Nanobody candidates against bacterial ribosomal protein uS8

The binder covers a continuous patch of the target, built from one face of a helix, the edge of a neighboring strand and some nearby loops. The target is bacterial small ribosomal subunit protein uS8, a component of the ribosome's small subunit, and the binder is a nanobody, a single-domain antibody fragment. All structures and binding outcomes described here come from computation; none has been measured in an experiment.

Target sequence, uS8: MVMVDPISDMLIRIKNAQAVRHEQVSMPFSKMKWAVASILKDTGYVSDIERKKKPAKPGRLVSAGADSEKKSEHEHLILTLKYQQGLGAVSGMKMVSKPSRRMYLKTNEIHPVRSGHGIAILSTSKGVMSSREAKKQGLGGEIICEVW
Starting binder sequence: QVQLVESGGGLVQAGGSLRLSCAASGNNISILLGGWYRQTPGSQRELVATINLADPNYAGNTNYVDSVKGRFTISGDNAKNTVYLQMSSLKPEDTAVYYCNLFINEYDVNIYETYWGQGTQVTVSS

A model of the two together, with the target as the first chain:
Amino acid sequence: MVMVDPISDMLIRIKNAQAVRHEQVSMPFSKMKWAVASILKDTGYVSDIERKKKPAKPGRLVSAGADSEKKSEHEHLILTLKYQQGLGAVSGMKMVSKPSRRMYLKTNEIHPVRSGHGIAILSTSKGVMSSREAKKQGLGGEIICEVW
Amino acid sequence: QVQLVESGGGLVQAGGSLRLSCAASGNNISILLGGWYRQTPGSQRELVATINLADPNYAGNTNYVDSVKGRFTISGDNAKNTVYLQMSSLKPEDTAVYYCNLFINEYDVNIYETYWGQGTQVTVSS
Repeated sequence: MVMVDPISDMLIRIKNAQAVRHEQVSMPFSKMKWAVASILKDTGYVSDIERKKKPAKPGRLVSAGADSEKKSEHEHLILTLKYQQGLGAVSGMKMVSKPSRRMYLKTNEIHPVRSGHGIAILSTSKGVMSSREAKKQGLGGEIICEVW
Repeated sequence: QVQLVESGGGLVQAGGSLRLSCAASGNNISILLGGWYRQTPGSQRELVATINLADPNYAGNTNYVDSVKGRFTISGDNAKNTVYLQMSSLKPEDTAVYYCNLFINEYDVNIYETYWGQGTQVTVSS
């Protein structure tokens, strides 16, 4: 009935890895996940991020010639998790914009998340950035999610 | 507003058993991750057990701290919005306040949030 969107899935993977005290979590790469992860790193929710390529599983069949060509390429996003007082740094998230419902904010509509203890992630004309950075630059944008 | 109700703690002799329950109140919610932590005075809360209830790739997955493996079992029932910790072969060093920790999807507001229970005392006498 309800499908988990890619960013919600990303959060769930982070939360699960935090709960079991893993150092890192891996997930399929996408440009949007990378943009969100970059903001999580810059704002202190994770300590590092990496983009790595991994080959497809062994057992390939490769045809020589122009009539068949198969390239197997899997990119992964790897986040190095951060812990504070034995607990994972990410505690929650609100999904604000969905493909069926977009939420746009003007600069003066950007408000603190969780009384300043969280961030919002916006898609602006100058790229995906935190609400704090968007406000500093005088930019509005589509609010994607809030994290705290 | 979601609230957690913990129950099942108390005093038990070494070697005994207890079953802790943590029920989440709220409409249109689901538990994605459940966990139990414990704390003794002067120490930080420590992880005891976790369970992934909602992700199809991780459903039913559990994890335990080494000191309780083979003795404690975490389980969950999303139809009842409840997570359990079955504790067996209890030892005096298991004495602590036990806190449930649930990561919950609140569908009506599109919020994913971590909630803590109030804590329940487990005391294991020798």

Numbering runs sequentially along each chain shown, so binder positions do not follow an antibody numbering scheme. On the target, the helix offers Ser8, Ile12, Lys15, Asn16, Ala19 and Val20, a mix of greasy and polar side chains. The strand runs from Ser91 to Met95, and Trp148 and Arg114 lie close by. In the starting model, the binder's CDR1 and CDR2 sit over the helix, while CDR3 lies along the strand and pairs with it through backbone hydrogen bonds. Each candidate below is compared with the baseline, meaning the best design so far.

1. Candidate 1 carries p.Asn52Phe, in CDR2. It is predicted to bind more tightly than the starting design and becomes the baseline. The old asparagine only grazes target Asn16, whereas the new phenylalanine rests against both Asn16 and Val20 of the target. Binder Leu33 also picks up contact with target Ala19, and binder Asp55 gains a hydrogen bond to target Asn16. A likely reason is that a large aromatic ring covers greasy helix surface that asparagine leaves open.

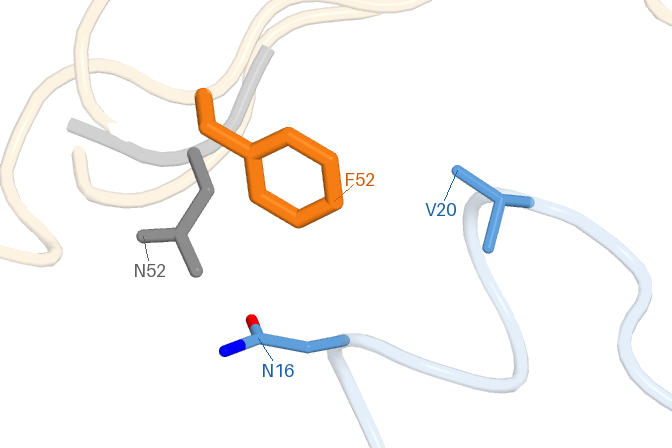
Close-up of p.Asn52Phe with target residues Asn16 and Val20; the old side chain is gray, the new one orange and the target's residues blue. Each close-up shows one of several predicted models, with close polar atoms joined by dashes; the discussion ignores those that don't recur across predictions.

2. Candidate 2 carries p.Ile111Thr, in CDR3. Its predicted affinity is essentially unchanged, so the baseline stays as it is. Isoleucine touches target Lys94 and Trp148; threonine keeps the contact with Trp148 and gives up the one with Lys94. The Lys94 contact therefore seems to contribute little, and the smaller, more polar side chain appears to be tolerated here.

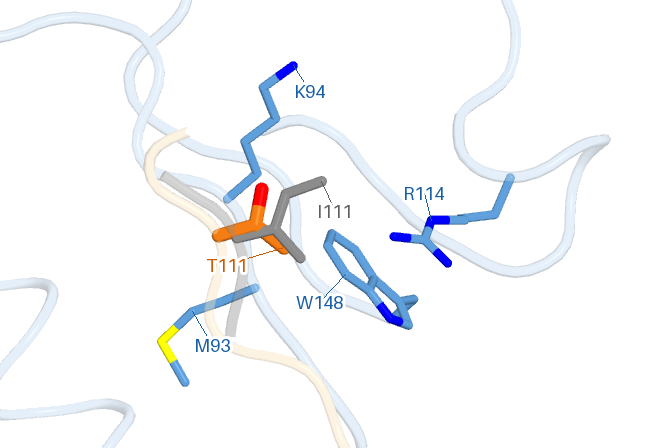
Close-up of p.Ile111Thr with target residues Met93, Lys94, Arg114 and Trp148.

3. Candidate 3 carries p.Phe103Glu, in CDR3. It scores far below the baseline and is not carried forward. In the baseline, Phe103 lies against Lys15 and Met93 of the target. The model cannot place the glutamate reliably, so its contacts cannot be read. Glutamate could in principle attract the positive charge of Lys15, but that is evidently not enough in the prediction, perhaps because a charged side chain is a poor substitute for a greasy ring beside Met93.

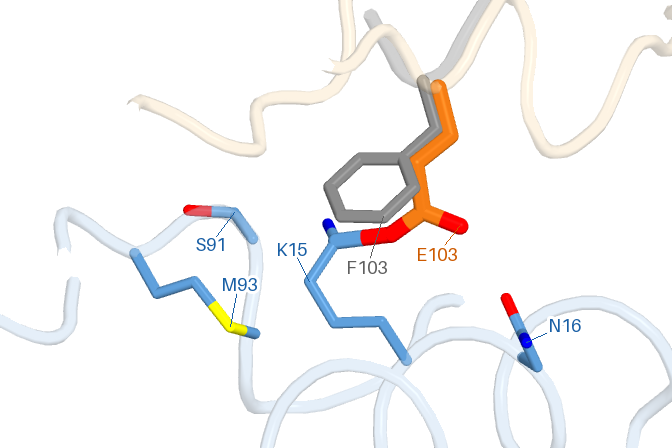
Close-up of p.Phe103Glu with target residues Lys15, Asn16, Ser91 and Met93.

4. Candidate 4 combines p.Thr50Asn and p.Asn57Asp in CDR2 with p.Ile111Thr and p.Tyr112Phe in CDR3. Together they are predicted to stabilize the complex, and all four enter the baseline. Asn50 forms a side-chain hydrogen bond to the backbone of target Ala19, where threonine only touched that residue. Asp57 forms a salt bridge with target Arg13, where asparagine had no steady contact. Thr111 again keeps Trp148 alone, and Phe112 retains its predecessor's contacts with target Ile12 and Met93. Elsewhere, binder Tyr58 gains target Asn16, while binder Asn63 loses Val20 and binder Thr114 loses a hydrogen bond to Lys15. Since p.Ile111Thr alone changed little, the gain probably lies with the other three or with the combination, but nothing here separates them.

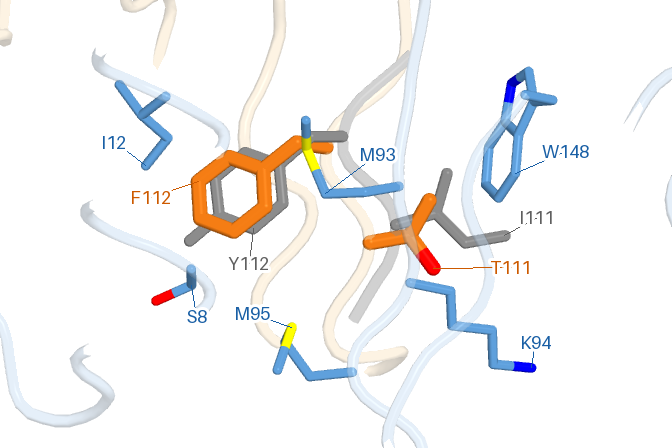
Close-up of p.Tyr112Phe and p.Ile111Thr with target residues Ser8, Ile12, Met93, Lys94, Met95 and Trp148.

5. Candidate 5 carries p.Leu32Ile, in CDR1. The substitution is expected to hurt binding, and the baseline is kept. Leu32 lies against target Ile12; isoleucine loses that contact and only brushes target Asn16. Binder Asn110 gains contact with target Lys98, which does not make up the difference. The two side chains are equally greasy and similar in size, so the likely issue is their shape: isoleucine branches closer to the backbone and seems not to reach Ile12.

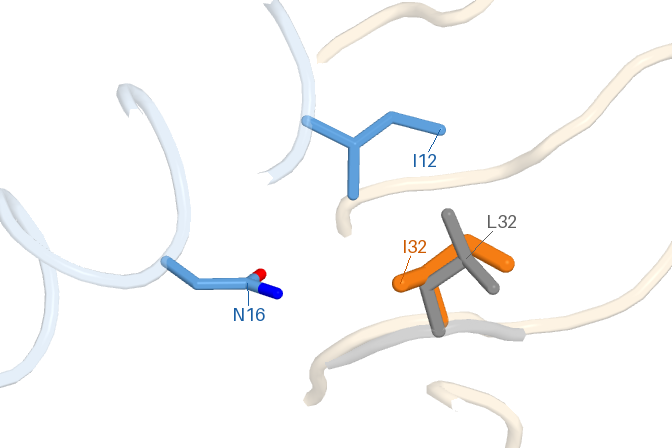
Close-up of p.Leu32Ile with target residues Ile12 and Asn16.

6. Candidate 6 carries p.Thr114Val, in CDR3. Predicted affinity falls sharply, and the change is dropped. Thr114 uses its side chain to hydrogen-bond to the backbone of target Ser91 and also rests against that residue. Valine still touches Ser91 and gains a backbone-to-backbone hydrogen bond with it, but has no hydroxyl to replace the lost side-chain bond. That loss is a plausible cause, although binder Glu113 also loses its hydrogen bond to target Trp148.

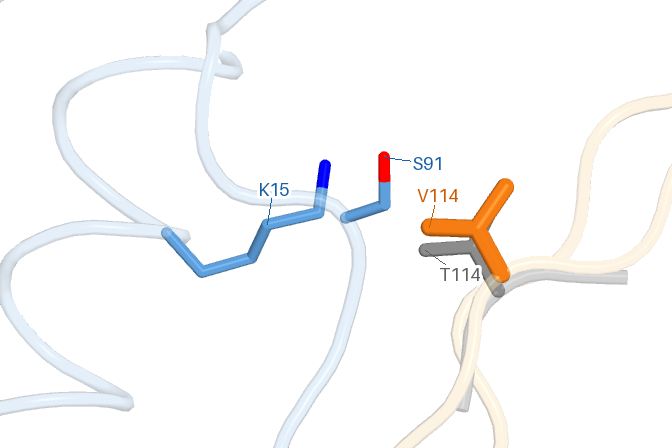
Close-up of p.Thr114Val with target residues Lys15 and Ser91.

7. Candidate 7 carries p.Leu33Ile, in CDR1. It scores above the baseline and replaces it. Both the old leucine and the new isoleucine rest against target Ala19, and no other contact is reported to change. The contacts therefore do not explain the improvement.

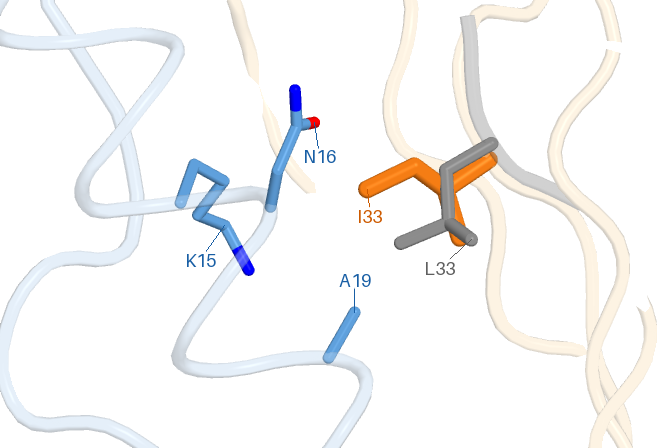
Close-up of p.Leu33Ile with target residues Lys15, Asn16 and Ala19.

8. Candidate 8 carries p.Phe52Tyr, in CDR2. It is predicted to bind much more weakly, and phenylalanine stays. Phe52 touches Asn16, Ala19 and Val20 of the target. Tyrosine keeps Asn16 and Val20 and adds a side-chain hydrogen bond to the backbone of Asn16, but loses Ala19. At a distance, binder Ile33 gains target Lys15 and binder Phe103 loses Met93. The added hydroxyl may cost more among greasy neighbors than its new hydrogen bond returns.

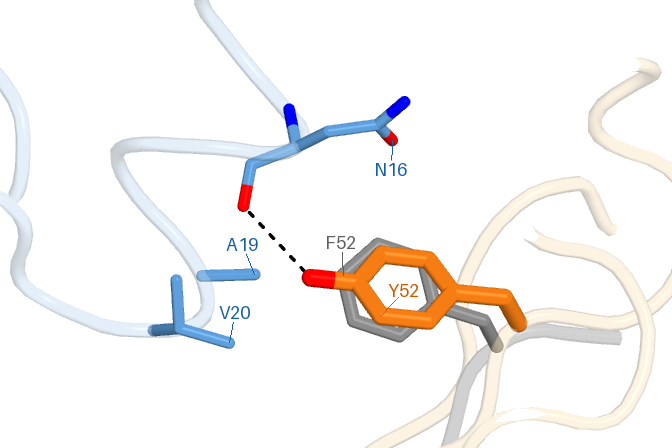
Close-up of p.Phe52Tyr with target residues Asn16, Ala19 and Val20.

9. Candidate 9 combines p.Ile33Leu in CDR1 with p.Tyr107Glu, p.Phe112Tyr and p.Thr114Tyr in CDR3. The set is predicted to destabilize the complex severely, and the baseline is unchanged. The binder shifts on the target. Leu33 now only skims Lys15 and Ala19, and position 107 has no steady contact before or after. Tyr112 keeps target Ile12 but exchanges Met93 for Met95 and loses its backbone hydrogen bond. Tyr114 spreads over Lys15, Ser91, Gly92 and Met93 but loses both hydrogen bonds to Ser91. Contacts made by binder Phe103, Asn110 and Thr111 disappear too. A bulky ring at 114 may be what displaces the loop, but the individual effects cannot be separated.

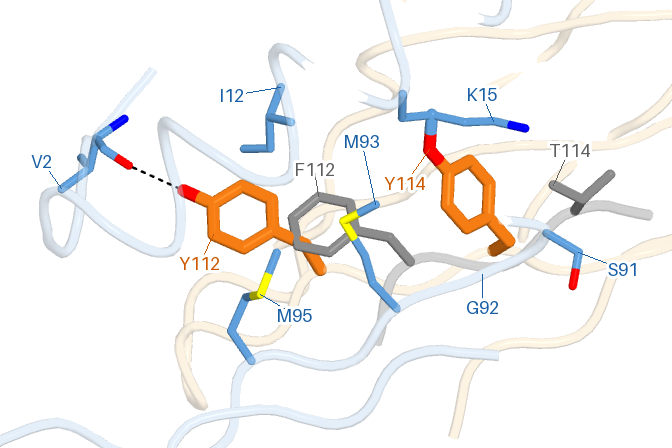
Close-up of p.Phe112Tyr and p.Thr114Tyr with target residues Val2, Ile12, Lys15, Ser91, Gly92, Met93 and Met95.

10. Candidate 10 carries p.Asn110Ile, in CDR3. It scores below the baseline, so asparagine is retained. The backbone hydrogen bond to target Met95 survives, and isoleucine even adds side-chain contact with Met95 and Lys98. The contacts alone would suggest a gain, so they do not explain the result.

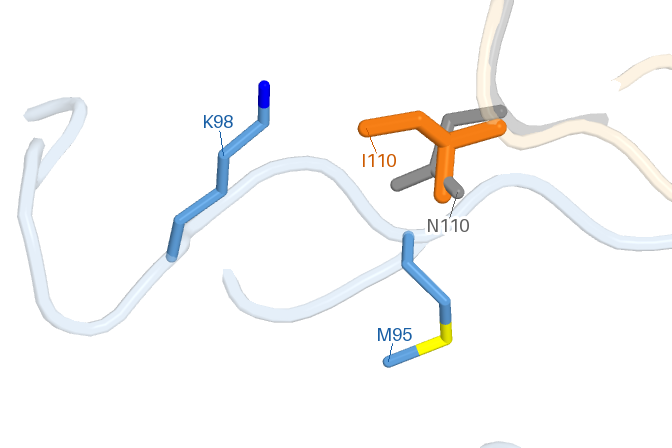
Close-up of p.Asn110Ile with target residues Met95 and Lys98.

11. Candidate 11 carries p.Phe103Trp, in CDR3. Predicted affinity drops, and the baseline stands. Phe103 touches Ile12, Lys15 and Met93 of the target. Tryptophan keeps Lys15 and Met93 and reaches Val90, Ser91 and Gly92, but gives up Ile12; binder Phe112 gains Lys15. More contacts do not mean a better score here, possibly because the larger ring is too big to keep its place beside Ile12.

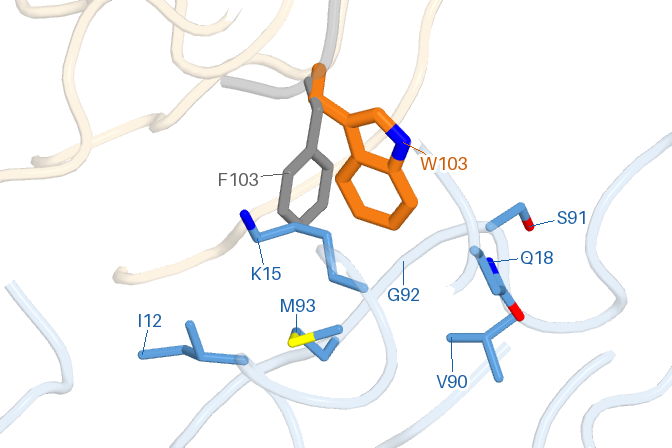
Close-up of p.Phe103Trp with target residues Ile12, Lys15, Gln18, Val90, Ser91, Gly92 and Met93.

12. Candidate 12 combines p.Tyr58Gly in CDR2 with p.Phe103Leu, p.Asn110Val and p.Phe112Tyr in CDR3. It is expected to bind far more weakly than the baseline and is set aside. The baseline contacts at stake are those of Tyr58 with target Asn16, Phe103 with Ile12, Lys15 and Met93, Asn110 with the backbone of Met95, and Phe112 with Ile12 and Met93. None of the four new residues is placed with confidence. Two aromatic rings are lost at once, at 58 and 103, which may contribute, but no single substitution can be blamed.

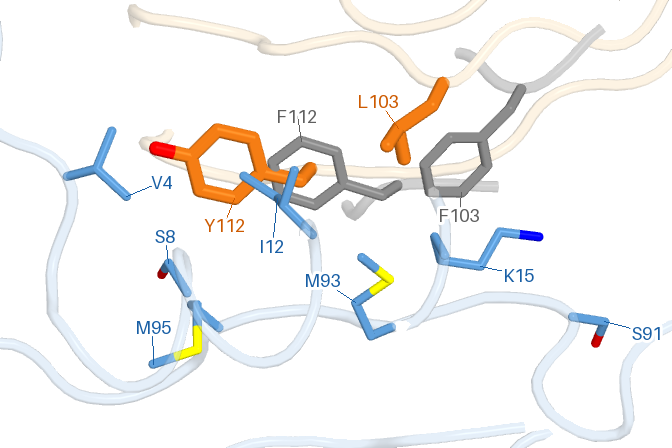
Close-up of p.Phe112Tyr and p.Phe103Leu with target residues Val4, Ser8, Ile12, Lys15, Ser91, Met93 and Met95.

13. Candidate 13 carries p.Thr114Ser, in CDR3. The change is predicted to weaken binding, and threonine remains. Serine keeps both hydrogen bonds to target Ser91, one from its backbone and one from its side chain, and adds another to target Lys15. What it loses is the side-chain packing against Ser91. Serine lacks threonine's methyl group, which probably accounts for that loss.

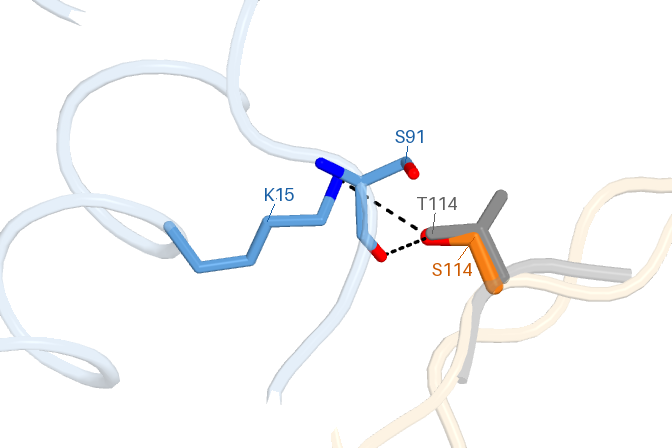
Close-up of p.Thr114Ser with target residues Lys15 and Ser91.

14. Candidate 14 carries p.Glu113Asp, in CDR3. It scores level with the baseline, which is left as it is. Glutamate forms a salt bridge with target Arg114 and both hydrogen-bonds to and rests against target Trp148; aspartate does all of the same. The retained negative charge is the likely reason the shorter side chain is tolerated.

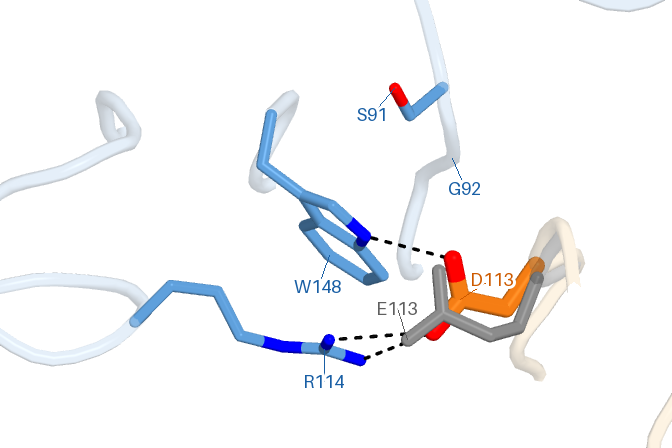
Close-up of p.Glu113Asp with target residues Ser91, Gly92, Arg114 and Trp148.

15. Candidate 15 carries p.Phe112Thr, in CDR3. Predicted affinity falls steeply, and phenylalanine is kept. On paper the contacts are the same: each residue touches target Ile12 and Met93 and makes a backbone hydrogen bond to Met93. The likely difference is in how much surface is covered, since threonine is smaller and more polar than a phenyl ring.

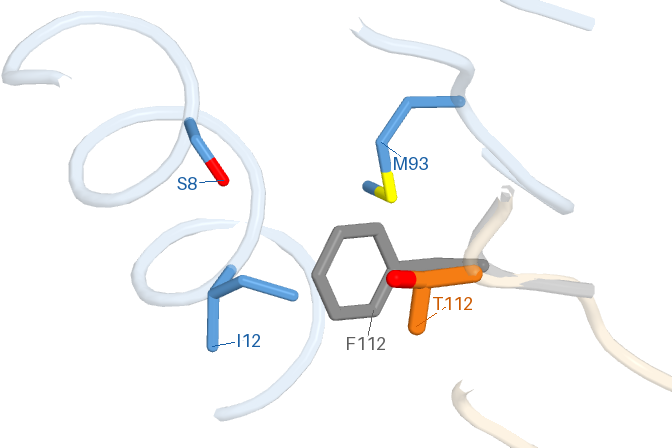
Close-up of p.Phe112Thr with target residues Ser8, Ile12 and Met93.

16. Candidate 16 combines p.Asp55Glu in CDR2 with p.Asn110Ser, p.Phe112Trp and p.Thr114Gly in CDR3. The combination scores far below the baseline and is not adopted. Glu55 keeps the hydrogen bond to target Asn16 and also touches it. Ser110 keeps its backbone bond to Met95 and adds contact with Met95 and a hydrogen bond to Lys98. Trp112 adds Ser8 and Met95 to the existing contacts with Ile12 and Met93. Gly114, however, barely meets Ser91 and loses both hydrogen bonds to it. This is the only position of the four to lose contacts, so it is the natural suspect, though not an isolated one.

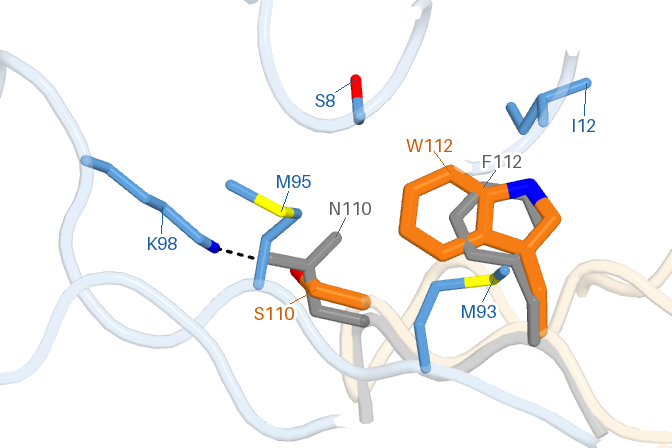
Close-up of p.Phe112Trp and p.Asn110Ser with target residues Ser8, Ile12, Met93, Met95 and Lys98.

17. Candidate 17 carries p.Phe103Ser, in CDR3. It is predicted to bind much more weakly, and the baseline holds. Phe103 covers Ile12, Lys15 and Met93 of the target, while the serine has no dependable placement in the model. A small polar side chain probably cannot fill the space of an aromatic ring.

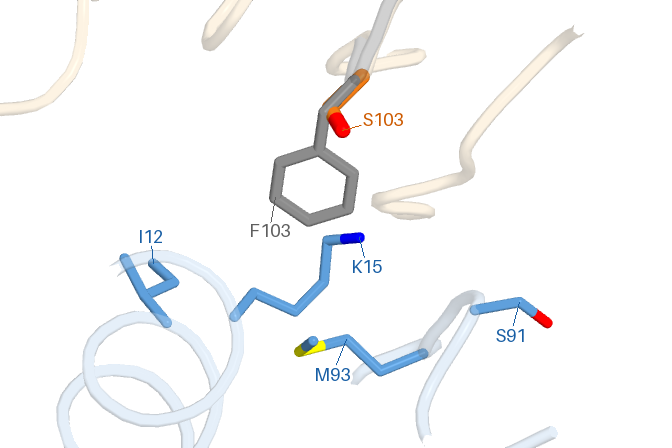
Close-up of p.Phe103Ser with target residues Ile12, Lys15, Ser91 and Met93.

18. Candidate 18 combines p.Phe103Leu, p.Phe112Asn, p.Glu113Gly and p.Thr114Glu, all in CDR3. The group is expected to hurt binding badly, and the baseline is not replaced. It alters the residues that meet Ile12, Lys15 and Met93, the charge facing Arg114, and the hydroxyl that bonds to Ser91. None of the new residues is confidently positioned. Losing two aromatic rings and a salt-bridge partner together could well explain the fall, but their shares are unknown.

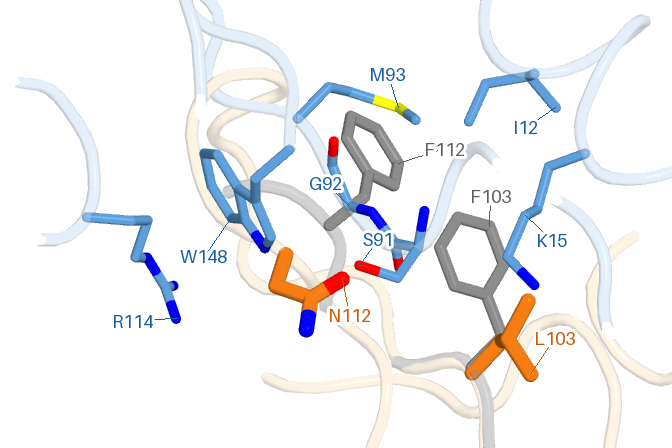
Close-up of p.Phe112Asn and p.Phe103Leu, with the variant laid onto the earlier design's pose, and target residues Ile12, Lys15, Ser91, Gly92, Met93, Arg114 and Trp148.

The best design overall is the baseline set by candidate 7, which carries p.Leu33Ile, p.Thr50Asn, p.Asn52Phe, p.Asn57Asp, p.Ile111Thr and p.Tyr112Phe. It is predicted to bind far more tightly than the starting design.

Final binder sequence: QVQLVESGGGLVQAGGSLRLSCAASGNNISILIGGWYRQTPGSQRELVANIFLADPDYAGNTNYVDSVKGRFTISGDNAKNTVYLQMSSLKPEDTAVYYCNLFINEYDVNTFETYWGQGTQVTVSS

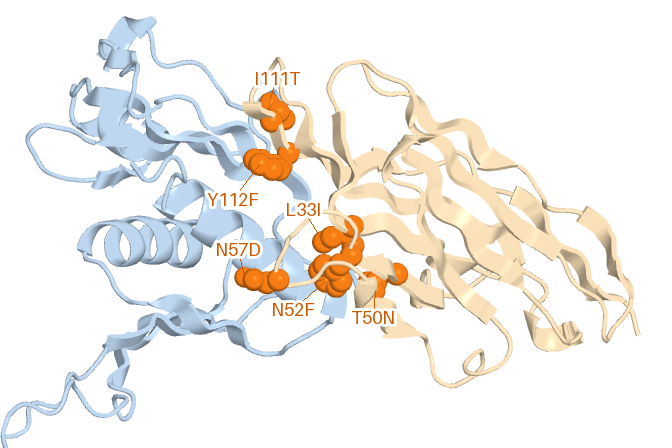
The whole final complex, with the target in pale blue, the binder in pale orange and the side chains that differ from the start shown as orange spheres.

What this target wants from a binder

The predictions favor greasy, well-fitted side chains over the helix. Binder position 52 wants phenylalanine; asparagine and tyrosine both score lower. Position 32 prefers leucine and position 33 isoleucine, so even near-identical side chains are not interchangeable.

In CDR3, position 103 is the most thoroughly tested. Phenylalanine suits the pocket between Ile12, Lys15 and Met93, tryptophan scores lower, and glutamate and serine are much worse; leucine appears only in poor combinations. Position 112 also favors phenylalanine over threonine. Tyrosine, tryptophan and asparagine there were tried against phenylalanine only alongside other changes, so their own effects remain open.

Position 114 needs threonine, which offers both a hydroxyl for the backbone of Ser91 and a methyl group; valine and serine each lack one of these and score lower. Position 113 calls for a negative charge near Arg114, and glutamate and aspartate serve equally. Position 110 favors asparagine over isoleucine for no visible reason, while 111 accepts isoleucine or threonine. Asn50 and Asp57 arrived in a helpful group, so their individual value is unproven.

The things to avoid are polar or charged replacements at 103, loss of the ring at 112, loss of the hydroxyl at 114, and the assumption that more contacts mean a better predicted binder.